The starting design is a nanobody directed at the GOLD domain of endoplasmic reticulum vesicle protein 25 from Schizosaccharomyces pombe. All structures and binding outcomes described here are computed predictions, and none comes from an experiment.

Target sequence: PFCLREYVGEKNLVIVNLKTTGNMGDGQTLSMMITDSSGNTHSSIQNVLGEKSVAFDVDASAMLDICFLNTLTPGAIESEHKKRSVKLEFTVGADADDYSSLQKANNLEPVEADIRR

Starting nanobody: QVQLVESGGALVQPGGSLRLSCAASGFTSGLIMYRWYRQAPGKEREWVAYINVVDDFASYEDSVKGRFTISRDDARNTVYLQMNSLKPEDTAVYYCAKLFSLPGGKYYTSWGQGTQVTVSS

Predicted starting complex, target first:
């Protein structure tokens, strides 16, 4: 699996925007899971395809793990063209009342990765 | 504009149950997440539960886990909070909120007016 690790301070809303490549039926399933260092799960998507957004609140400061796994479906043929490219954007801000200005708290550059089996 | 209408708040005895509803009217494109918050007298507003539209993943504040269930009905553009085994500590105004994405990488939260839940013997 391919994982990113990010620190988030307490009392923040986190929004993760994903853009992925690939098509339904292309022999691949890209799953995503977001967990933290305390063992909490914040998101679990079984097949990330296209553009998706997920959000969650963080009460206590935490180290987030955002992990991806690309799995071949049964009968699919391994090749270098069987990959999913992912672009991640993080938005982190104080409690929900001030989201019009959230971009100022984002400490992350967009991350782009090719995720193979 | 999105308007949110909560309903279902009531006076109930300890151990009782309530189901809160939050119906949206108007434009709902870009919806990311439904949230329920509550605010008890003299306290800050605190989150209770949320559910993400992309994967229906739900999460709950520790004091309500096992007692409250968030769910949604896409056809009715409505989110629910089923509250069981209610305690006096659950007394609060409950707010529904919806998080939307807007063009230009911006986000917006729409809040309802709130519905009063009172748990007392």
């Amino acid at each position: 699996p391919f994982c990113l690790r990010e620190y988030v301070g307490e009392k923040n809303l986190v929004i993760v925007n994903l853009k992925t490549t690939g098509n339904m039926g292309d022999g691949q399933t890209l799953s995503m899971m977001i967990t933290d260092s305390s063992g909490n799960t914040h998101s679990s998507i079984q097949n990330v395809l296209g553009e998706k957004s997920v959000a969650f609140d963080v009460d206590a400061s935490a180290m987030l793990d955002i992990c991806f796994l690309n799995t071949l479906t049964p009968g699919a043929i391994e090749s270098e063209h069987k990959k999913r490219s992912v672009k991640l954007e993080f938005t982190v801000g104080a409690d929900a009342d001030d989201y019009s200005s959230l971009q100022k708290a984002n400490n992350l550059e967009p991350v782009e990765a090719d995720i193979r089996r | 504009q999105v308007q949110l209408v909560e309903s279902g708040g009531a006076l109930v005895q300890p151990g009782g149950s309530l189901r809160l509803s939050c119906a949206a009217s108007g434009f709902t494109s870009g919806l990311i997440m439904y949230r329920w918050y509550r605010q008890a007298p003299g306290k800050e507003r605190e989150w209770v539960a949320y559910i993400n539209v992309v994967d229906d993943f739900a999460s709950y504040e520790d004091s309500v886990k096992g007692r409250f269930t968030i769910s949604r009905d896409d056809a009715r553009n409505t989110v629910y909070l089923q509250m069981n085994s209610l305690k006096p500590e659950d007394t609060a105004v409950y707010y529904c909120a919806k998080l939307f994405s807007l063009p230009g990488g911006k986000y917006y939260t729409s809040w309802g007016q709130g519905t009063q839940v009172t748990v007392s013997s």

Residues are numbered sequentially along each chain, not by an antibody scheme. The nanobody sits against the target's strands and adjoining loops. In CDR1, Ile32 and Met33 cover target Ser53 to Ala55, and Arg35 forms a salt bridge with target Asp57. CDR2 lies across target Thr41 to Ile45 and Lys52 to Phe56. In CDR3, Leu99 and Tyr107 meet at target Ile15. The framework also takes part, with Tyr37 and Trp47 hydrogen bonding to target Asp95 and Asp59, respectively.

## Trial 1: Y50L

Y50L replaces a CDR2 tyrosine that rests on target Phe56. Predicted affinity is slightly higher, and the variant becomes the best design so far. Leu50 keeps that contact, while framework Trp111 gains one with target Tyr99. An aliphatic side chain appears sufficient to cover the target's phenyl ring.

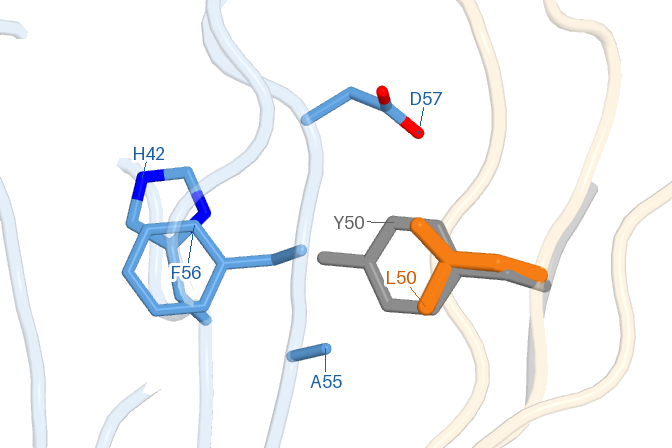
Y50L beside target His42, Phe56 and Asp57, with the old side chain gray, the new one orange and target residues blue. The close-ups each come from a single predicted structure, whose polar contacts are dashed; a bond that most other predictions lack is treated as absent in the text.

## Trial 2: V54L/G105E

Binder Val54 in CDR2 lies against target Ile45 and Lys52, while Gly105 in CDR3 only grazes target Lys104. V54L/G105E leaves predicted affinity about the same and is not kept. Leu54 additionally reaches target Val54, but Glu105 sits near target Glu89. Charge repulsion may offset the added packing, or both effects may be small.

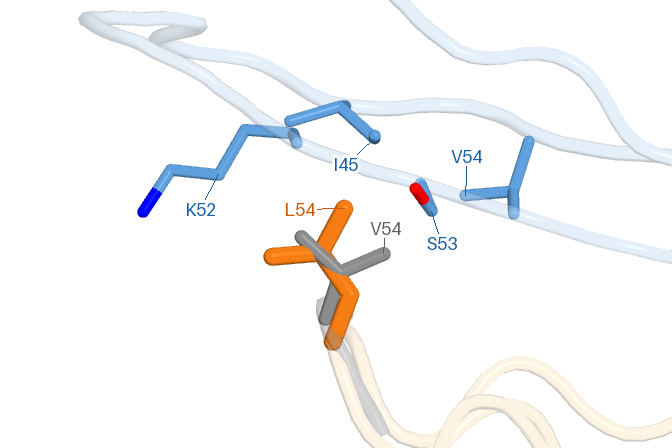
V54L with target Ile45, Lys52, Ser53 and Val54.

## Trial 3: S29D/M33I/L50Y/V54A

Binder Ser29 in CDR1 has no stable partner, Met33 touches target Ala55, Leu50 touches target Phe56, and binder Val54 meets target Ile45 and Lys52. With all four replaced, predicted affinity is essentially unchanged, so the trial 1 design stays.

Asp29 remains free, Ile33 keeps its partner, and Tyr50 adds a hydrogen bond to the backbone of target His42. The short Ala54 hardly reaches the target, and binder Trp47 loses packing against target Asp57 and Asp59. Gains and losses plausibly cancel.

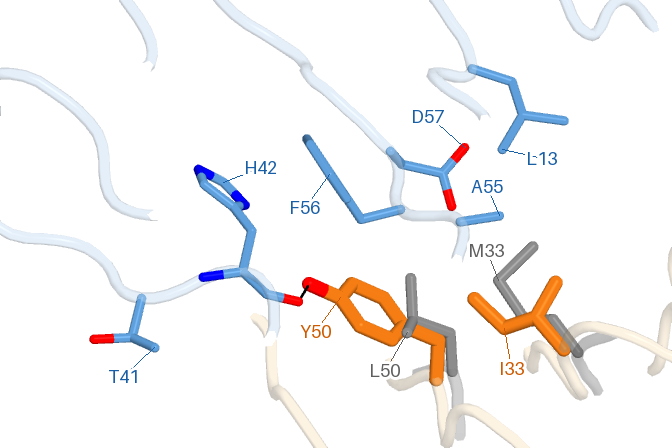
L50Y and M33I near target His42, Ala55, Phe56 and Asp57.

## Trial 4: S29D/L50Y

S29D/L50Y changes only the unengaged binder Ser29 and the leucine on target Phe56. There is no appreciable change in predicted affinity, and the pair is dropped. Asp29 again finds no partner, and Tyr50 covers target Phe56. Together with trial 1, this suggests that little separates leucine from tyrosine in this background.

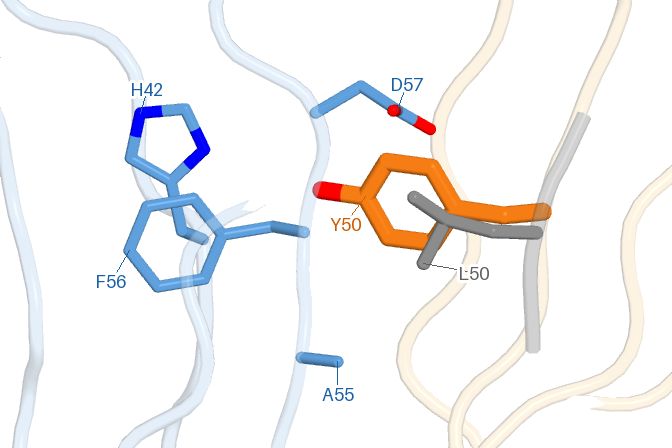
L50Y with target His42, Ala55, Phe56 and Asp57.

## Trial 5: V54L/S59L

Two CDR2 residues become leucine: Val54, which contacts target Ile45 and Lys52, and Ser59, which just brushes target Thr41. Predicted affinity is higher, and both replacements are carried forward. Leu54 extends to target Val54 and Leu59 settles against target His42, although binder Asp55 loses its hydrogen bond to target Ser43. Greater nonpolar burial is a likely reason, but neither leucine is tested alone.

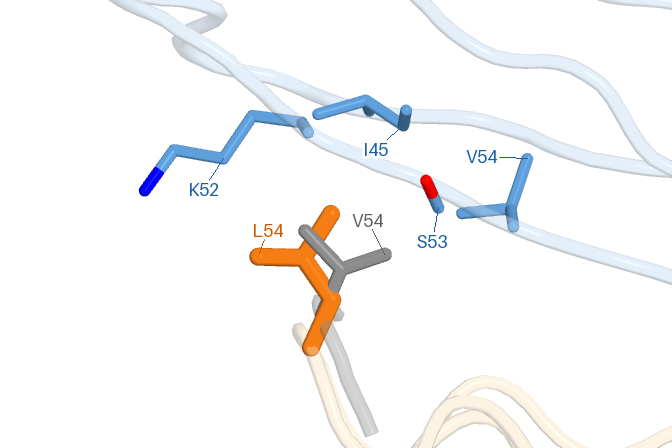
V54L among target Ile45, Lys52, Ser53 and Val54.

## Trial 6: L54V/Y108K

L54V/Y108K shortens the leucine touching target Ile45, Lys52 and Val54, and replaces a CDR3 tyrosine lying on target Tyr99. Predicted affinity holds roughly level, leaving the trial 5 design in place. Binder Val54 retains only target Lys52, and Lys108 makes marginal contact. A new salt bridge between framework Arg45 and target Asp97 may compensate for the lost packing.

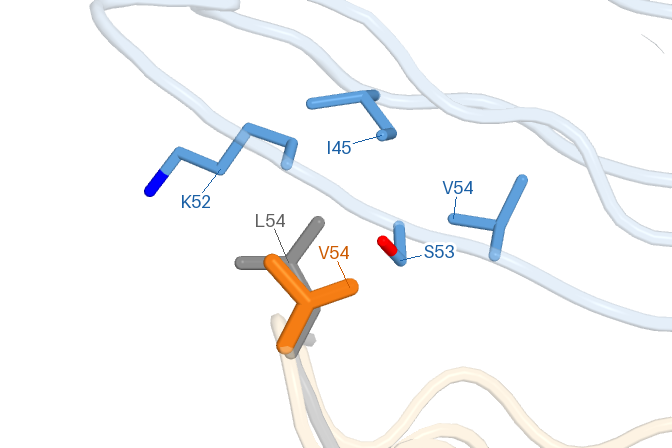
L54V beside target Ile45, Lys52, Ser53 and Val54.

## Trial 7: M33I/Y108K

Binder Met33 and Tyr108 contact target Ala55 and Tyr99, respectively. M33I/Y108K gives lower predicted affinity and is set aside. Both new side chains keep those partners, but binder Tyr37 loses its hydrogen bond to target Asp95, and binder Trp47 its packing on target Asp59. A shift in the framework's seating may be responsible. Each replacement has also appeared in a neutral trial, so neither can be singled out.

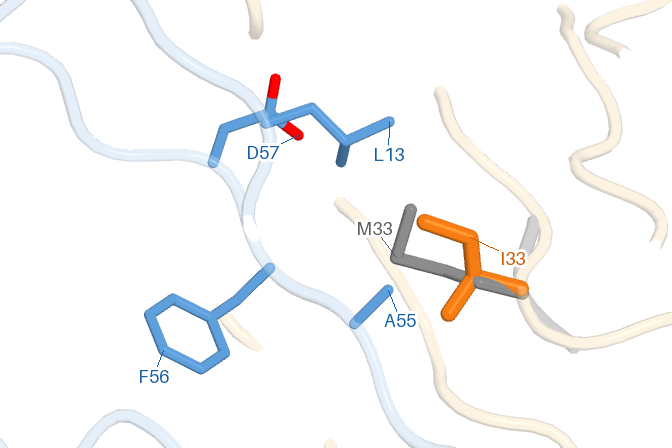
M33I with target Leu13, Ala55, Phe56 and Asp57.

## Trial 8: L50V/L59V

Valines replace the CDR2 leucines that cover target Phe56 and His42. Predicted affinity is far lower, and the variant is discarded. The nanobody cannot be placed reliably, so its new contacts are unknown. Valine is shorter and branches nearer the backbone, which could spoil the fit at either site.

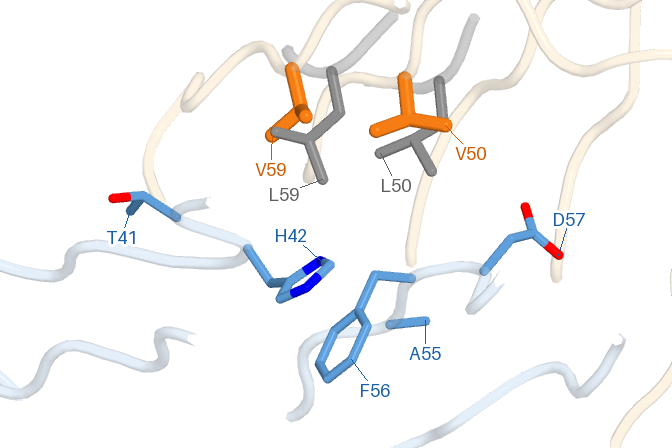
L50V and L59V near target Thr41, His42 and Phe56.

## Trial 9: N52I

Asn52 in CDR2 touches target Val54 and hydrogen bonds to the backbone of target Ala55. N52I alone makes predicted affinity much lower and is not retained. No dependable binding geometry emerges. Isoleucine's side chain cannot form hydrogen bonds, so the position probably needs a polar group to satisfy exposed target backbone.

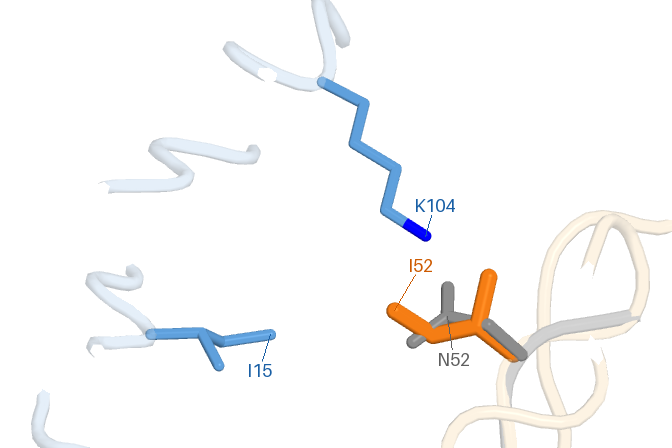
N52I with target Ile15 and Lys104, the previous binder superimposed on the variant.

## Trial 10: I32L

I32L exchanges the CDR1 isoleucine on target Ser53 and Val54 for its isomer. The result is a far lower predicted affinity, and Ile32 stays. The modelled complex is too uncertain to supply an explanation from contacts. Since size and hydrophobicity hardly change, side-chain shape is the likely factor.

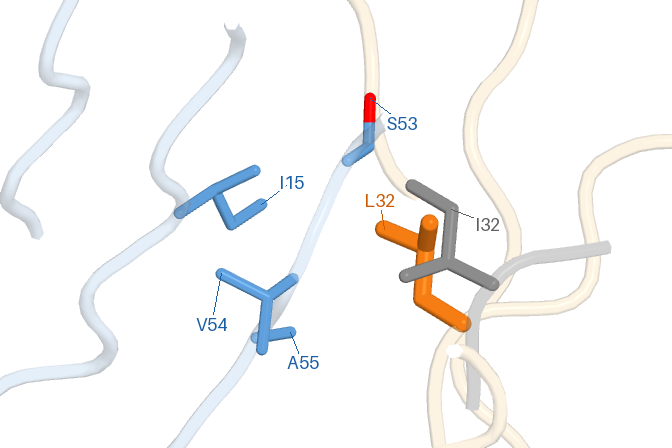
I32L beside target Ile15, Ser53, Val54 and Ala55.

## Trial 11: L54V/F57I/L59S/Y108K

In CDR2, Leu54 meets target Ile45, Lys52 and Val54, Phe57 covers target His42 and Ser43, and Leu59 shares that histidine. Binder Tyr108 rests on target Tyr99. Predicted affinity is lower with the four replacements, so the trial 5 design continues.

Ile57 spans target Thr41 to Ser44, but binder Val54 reaches less far, Ser59 scarcely touches, and Lys108 has no lasting partner. Binder Leu99 also leaves target Leu13. The combined loss of packing may outweigh the polar contacts gained by binder Arg45 and Asp55.

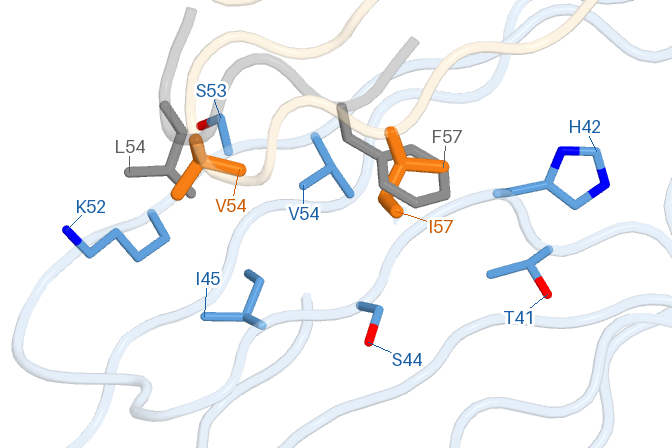
F57I and L54V with target Thr41, His42, Ser44, Ile45 and Lys52.

## Trial 12: I32Y/M33V/L54E/Y107Q

This trial alters all three CDRs. Binder Ile32 and Met33 cover target Ser53 to Ala55, Leu54 contacts target Ile45, Lys52 and Val54, and Tyr107 lies on target Ile15 and Leu102. Predicted affinity is much lower, and nothing is kept. With no trustworthy placement, the cause is unresolved, though changing the shape or polarity of several packing residues could readily disrupt the interface.

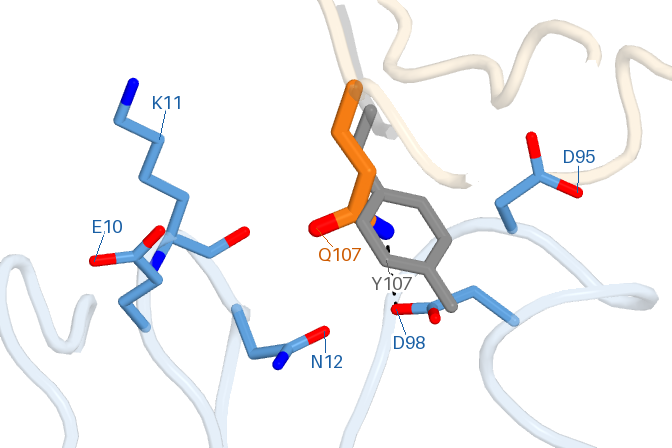
Y107Q with target Glu10, Lys11, Asn12, Asp95 and Asp98, the previous binder superimposed.

## Trial 13: Y107M

Y107M changes only the CDR3 tyrosine on target Ile15 and Leu102. Predicted affinity comes out far lower, and the tyrosine is retained. The variant has no well-defined position on the target. Hydrophobicity alone seems insufficient here, as flexible methionine lacks both the rigid ring and its hydroxyl.

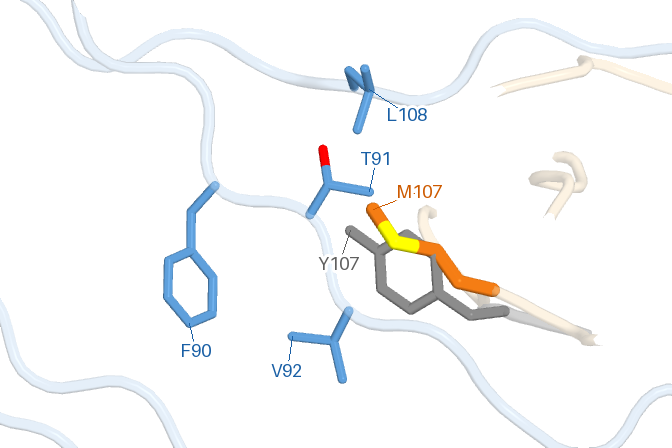
Y107M with target Phe90, Thr91, Val92 and Leu108, the previous binder superimposed.

## Trial 14: M33L/L50Y

Binder Met33 and Leu50 sit on neighbouring target residues, Ala55 and Phe56. With M33L/L50Y, predicted affinity is higher, making this the best design so far. Leu33 touches both of those residues, while Tyr50 hydrogen bonds to target His42 and lies against target His42, Phe56 and Asp57.

Nearby, binder Asn52 moves its hydrogen bond from the backbone of target Ala55 to that of target His42, and binder Ile32 shifts onto target Ala55. Tyr50 brings no evident gain in trials 3 and 4, so any benefit from it may depend on its neighbours, including Leu33.

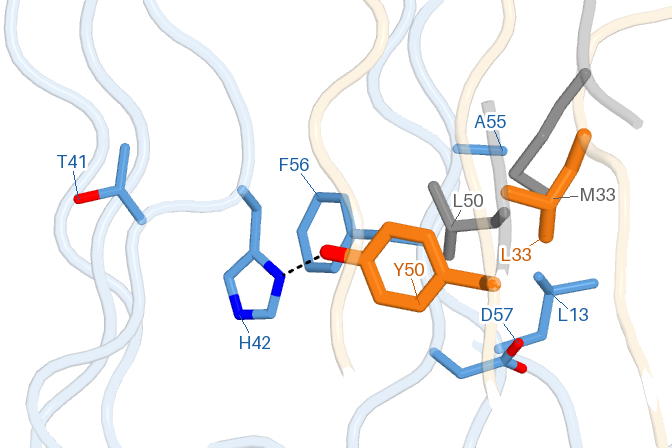
M33L and L50Y among target His42, Ala55, Phe56 and Asp57.

## Trial 15: L54S/Y107F

Binder Leu54 now contacts target Ile45 and Val54, while Tyr107 rests on target Ile15 and hydrogen bonds to target Asn17. L54S/Y107F yields far lower predicted affinity and is dropped. Ser54 trades packing for a hydrogen bond to the backbone of target Ser53. Phe107 keeps target Ile15 and picks up target Leu13, Gly93, Ala94 and Ala105, but cannot bond to the asparagine. Either the lost nonpolar cover or the missing hydroxyl could account for the decline.

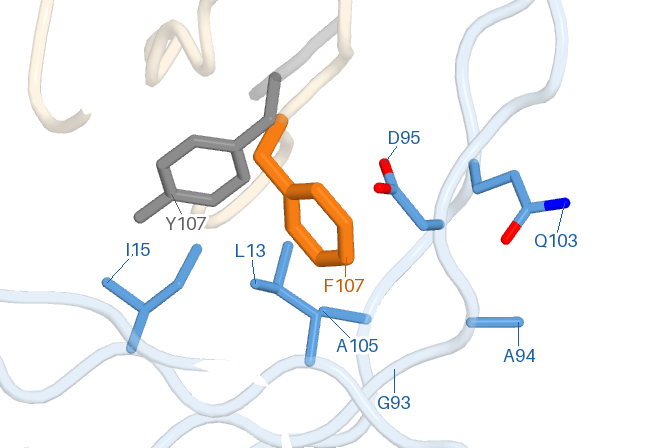
Y107F near target Leu13, Ile15, Gly93, Ala94 and Ala105.

## Trial 16: D55H/Y107L

Asp55 in CDR2 hydrogen bonds to target Ser43 and the backbone of target Ser44, and binder Tyr107 engages target Ile15 and Asn17. After D55H/Y107L, predicted affinity is much lower, and the trial 14 design stands. No credible arrangement of the complex is found. Losing the tyrosine might suffice, as in trial 13, so the effect of His55 remains unknown.

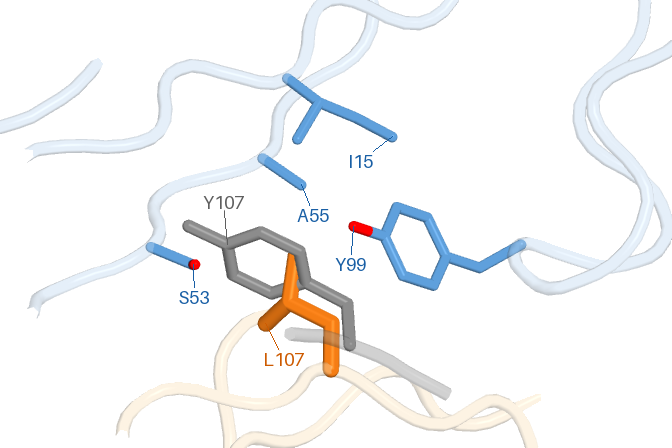
Y107L with target Ile15, Ser53, Ala55 and Tyr99, the previous binder superimposed.

## Trial 17: V53A/L54V/F57I/Y108K

Binder Val53 has no persistent contact, Leu54 meets target Ile45 and Val54, Phe57 spans target Thr41 to Ser44, and Tyr108 only skims target Tyr99 and Ser101. Predicted affinity is slightly higher, and all four replacements are kept.

Ala53 and Lys108 have no steady partners. Binder Val54 touches target Ile45, Lys52 and Val54, Ile57 covers target His42 and Ser43, and framework Tyr37 gains a hydrogen bond to target Asp57. Smaller side chains may let CDR2 settle more closely. Three of these replacements also occur in trial 11, where binder Leu59 is lost and positions 33, 50 and 53 differ, so context probably matters.

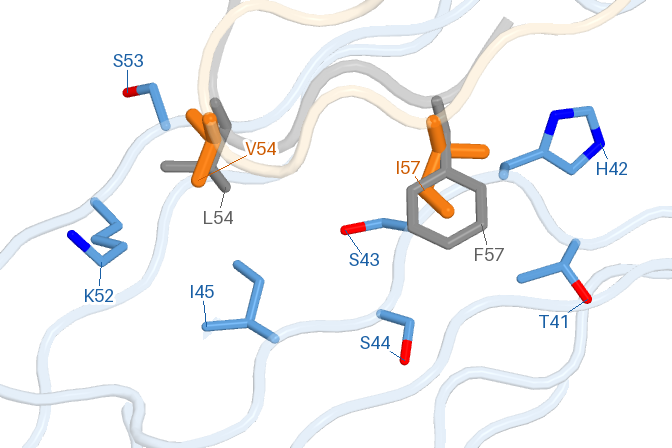
F57I and L54V beside target His42, Ser43, Ile45 and Lys52.

## The resulting design

The trial 17 design is the best overall. It differs from the start by M33L/V53A/F57I/S59L/Y108K, and its predicted affinity is far higher, although the interface is modelled with only moderate confidence.

Final sequence: QVQLVESGGALVQPGGSLRLSCAASGFTSGLILYRWYRQAPGKEREWVAYINAVDDIALYEDSVKGRFTISRDDARNTVYLQMNSLKPEDTAVYYCAKLFSLPGGKYKTSWGQGTQVTVSS

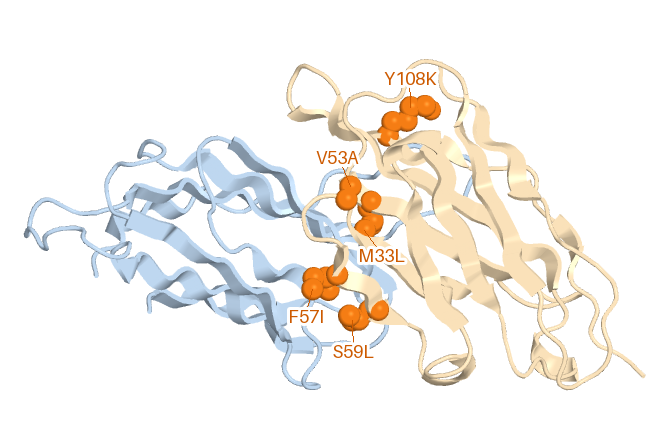
The final complex, with the target pale blue, the binder pale orange and side chains that differ from the start as orange spheres.

The predictions most clearly favor three binder residues, each tested by a single replacement: β-branched Ile32 against the target strand around Ser53 to Ala55, polar Asn52 bonded to target backbone, and Tyr107 with its ring on target Ile15 and a hydrogen bond to target Asn17. Paired replacements support Leu33 with Tyr50 around target Phe56, and leucine at binder position 59 near target Asn40 to His42. Binder position 54 suits valine or leucine, and position 57 accepts phenylalanine or isoleucine.

In the final model, binder Arg35, Tyr37 and Trp47 converge on target Asp57, and binder Asp55 bonds to target Ser43 and Ser44, though none is tested alone. Binder positions 29, 53 and 108 appear more permissive.

The predictions disfavor leucine at binder position 32, isoleucine at 52, and every variant that gives up Tyr107. Less certainly, because the replacements come in groups, they argue against valines at both 50 and 59 and against serine or glutamate at 54. Overall, they favor closely fitted nonpolar side chains over the target's strands, with the neighbouring hydrogen-bonding groups preserved.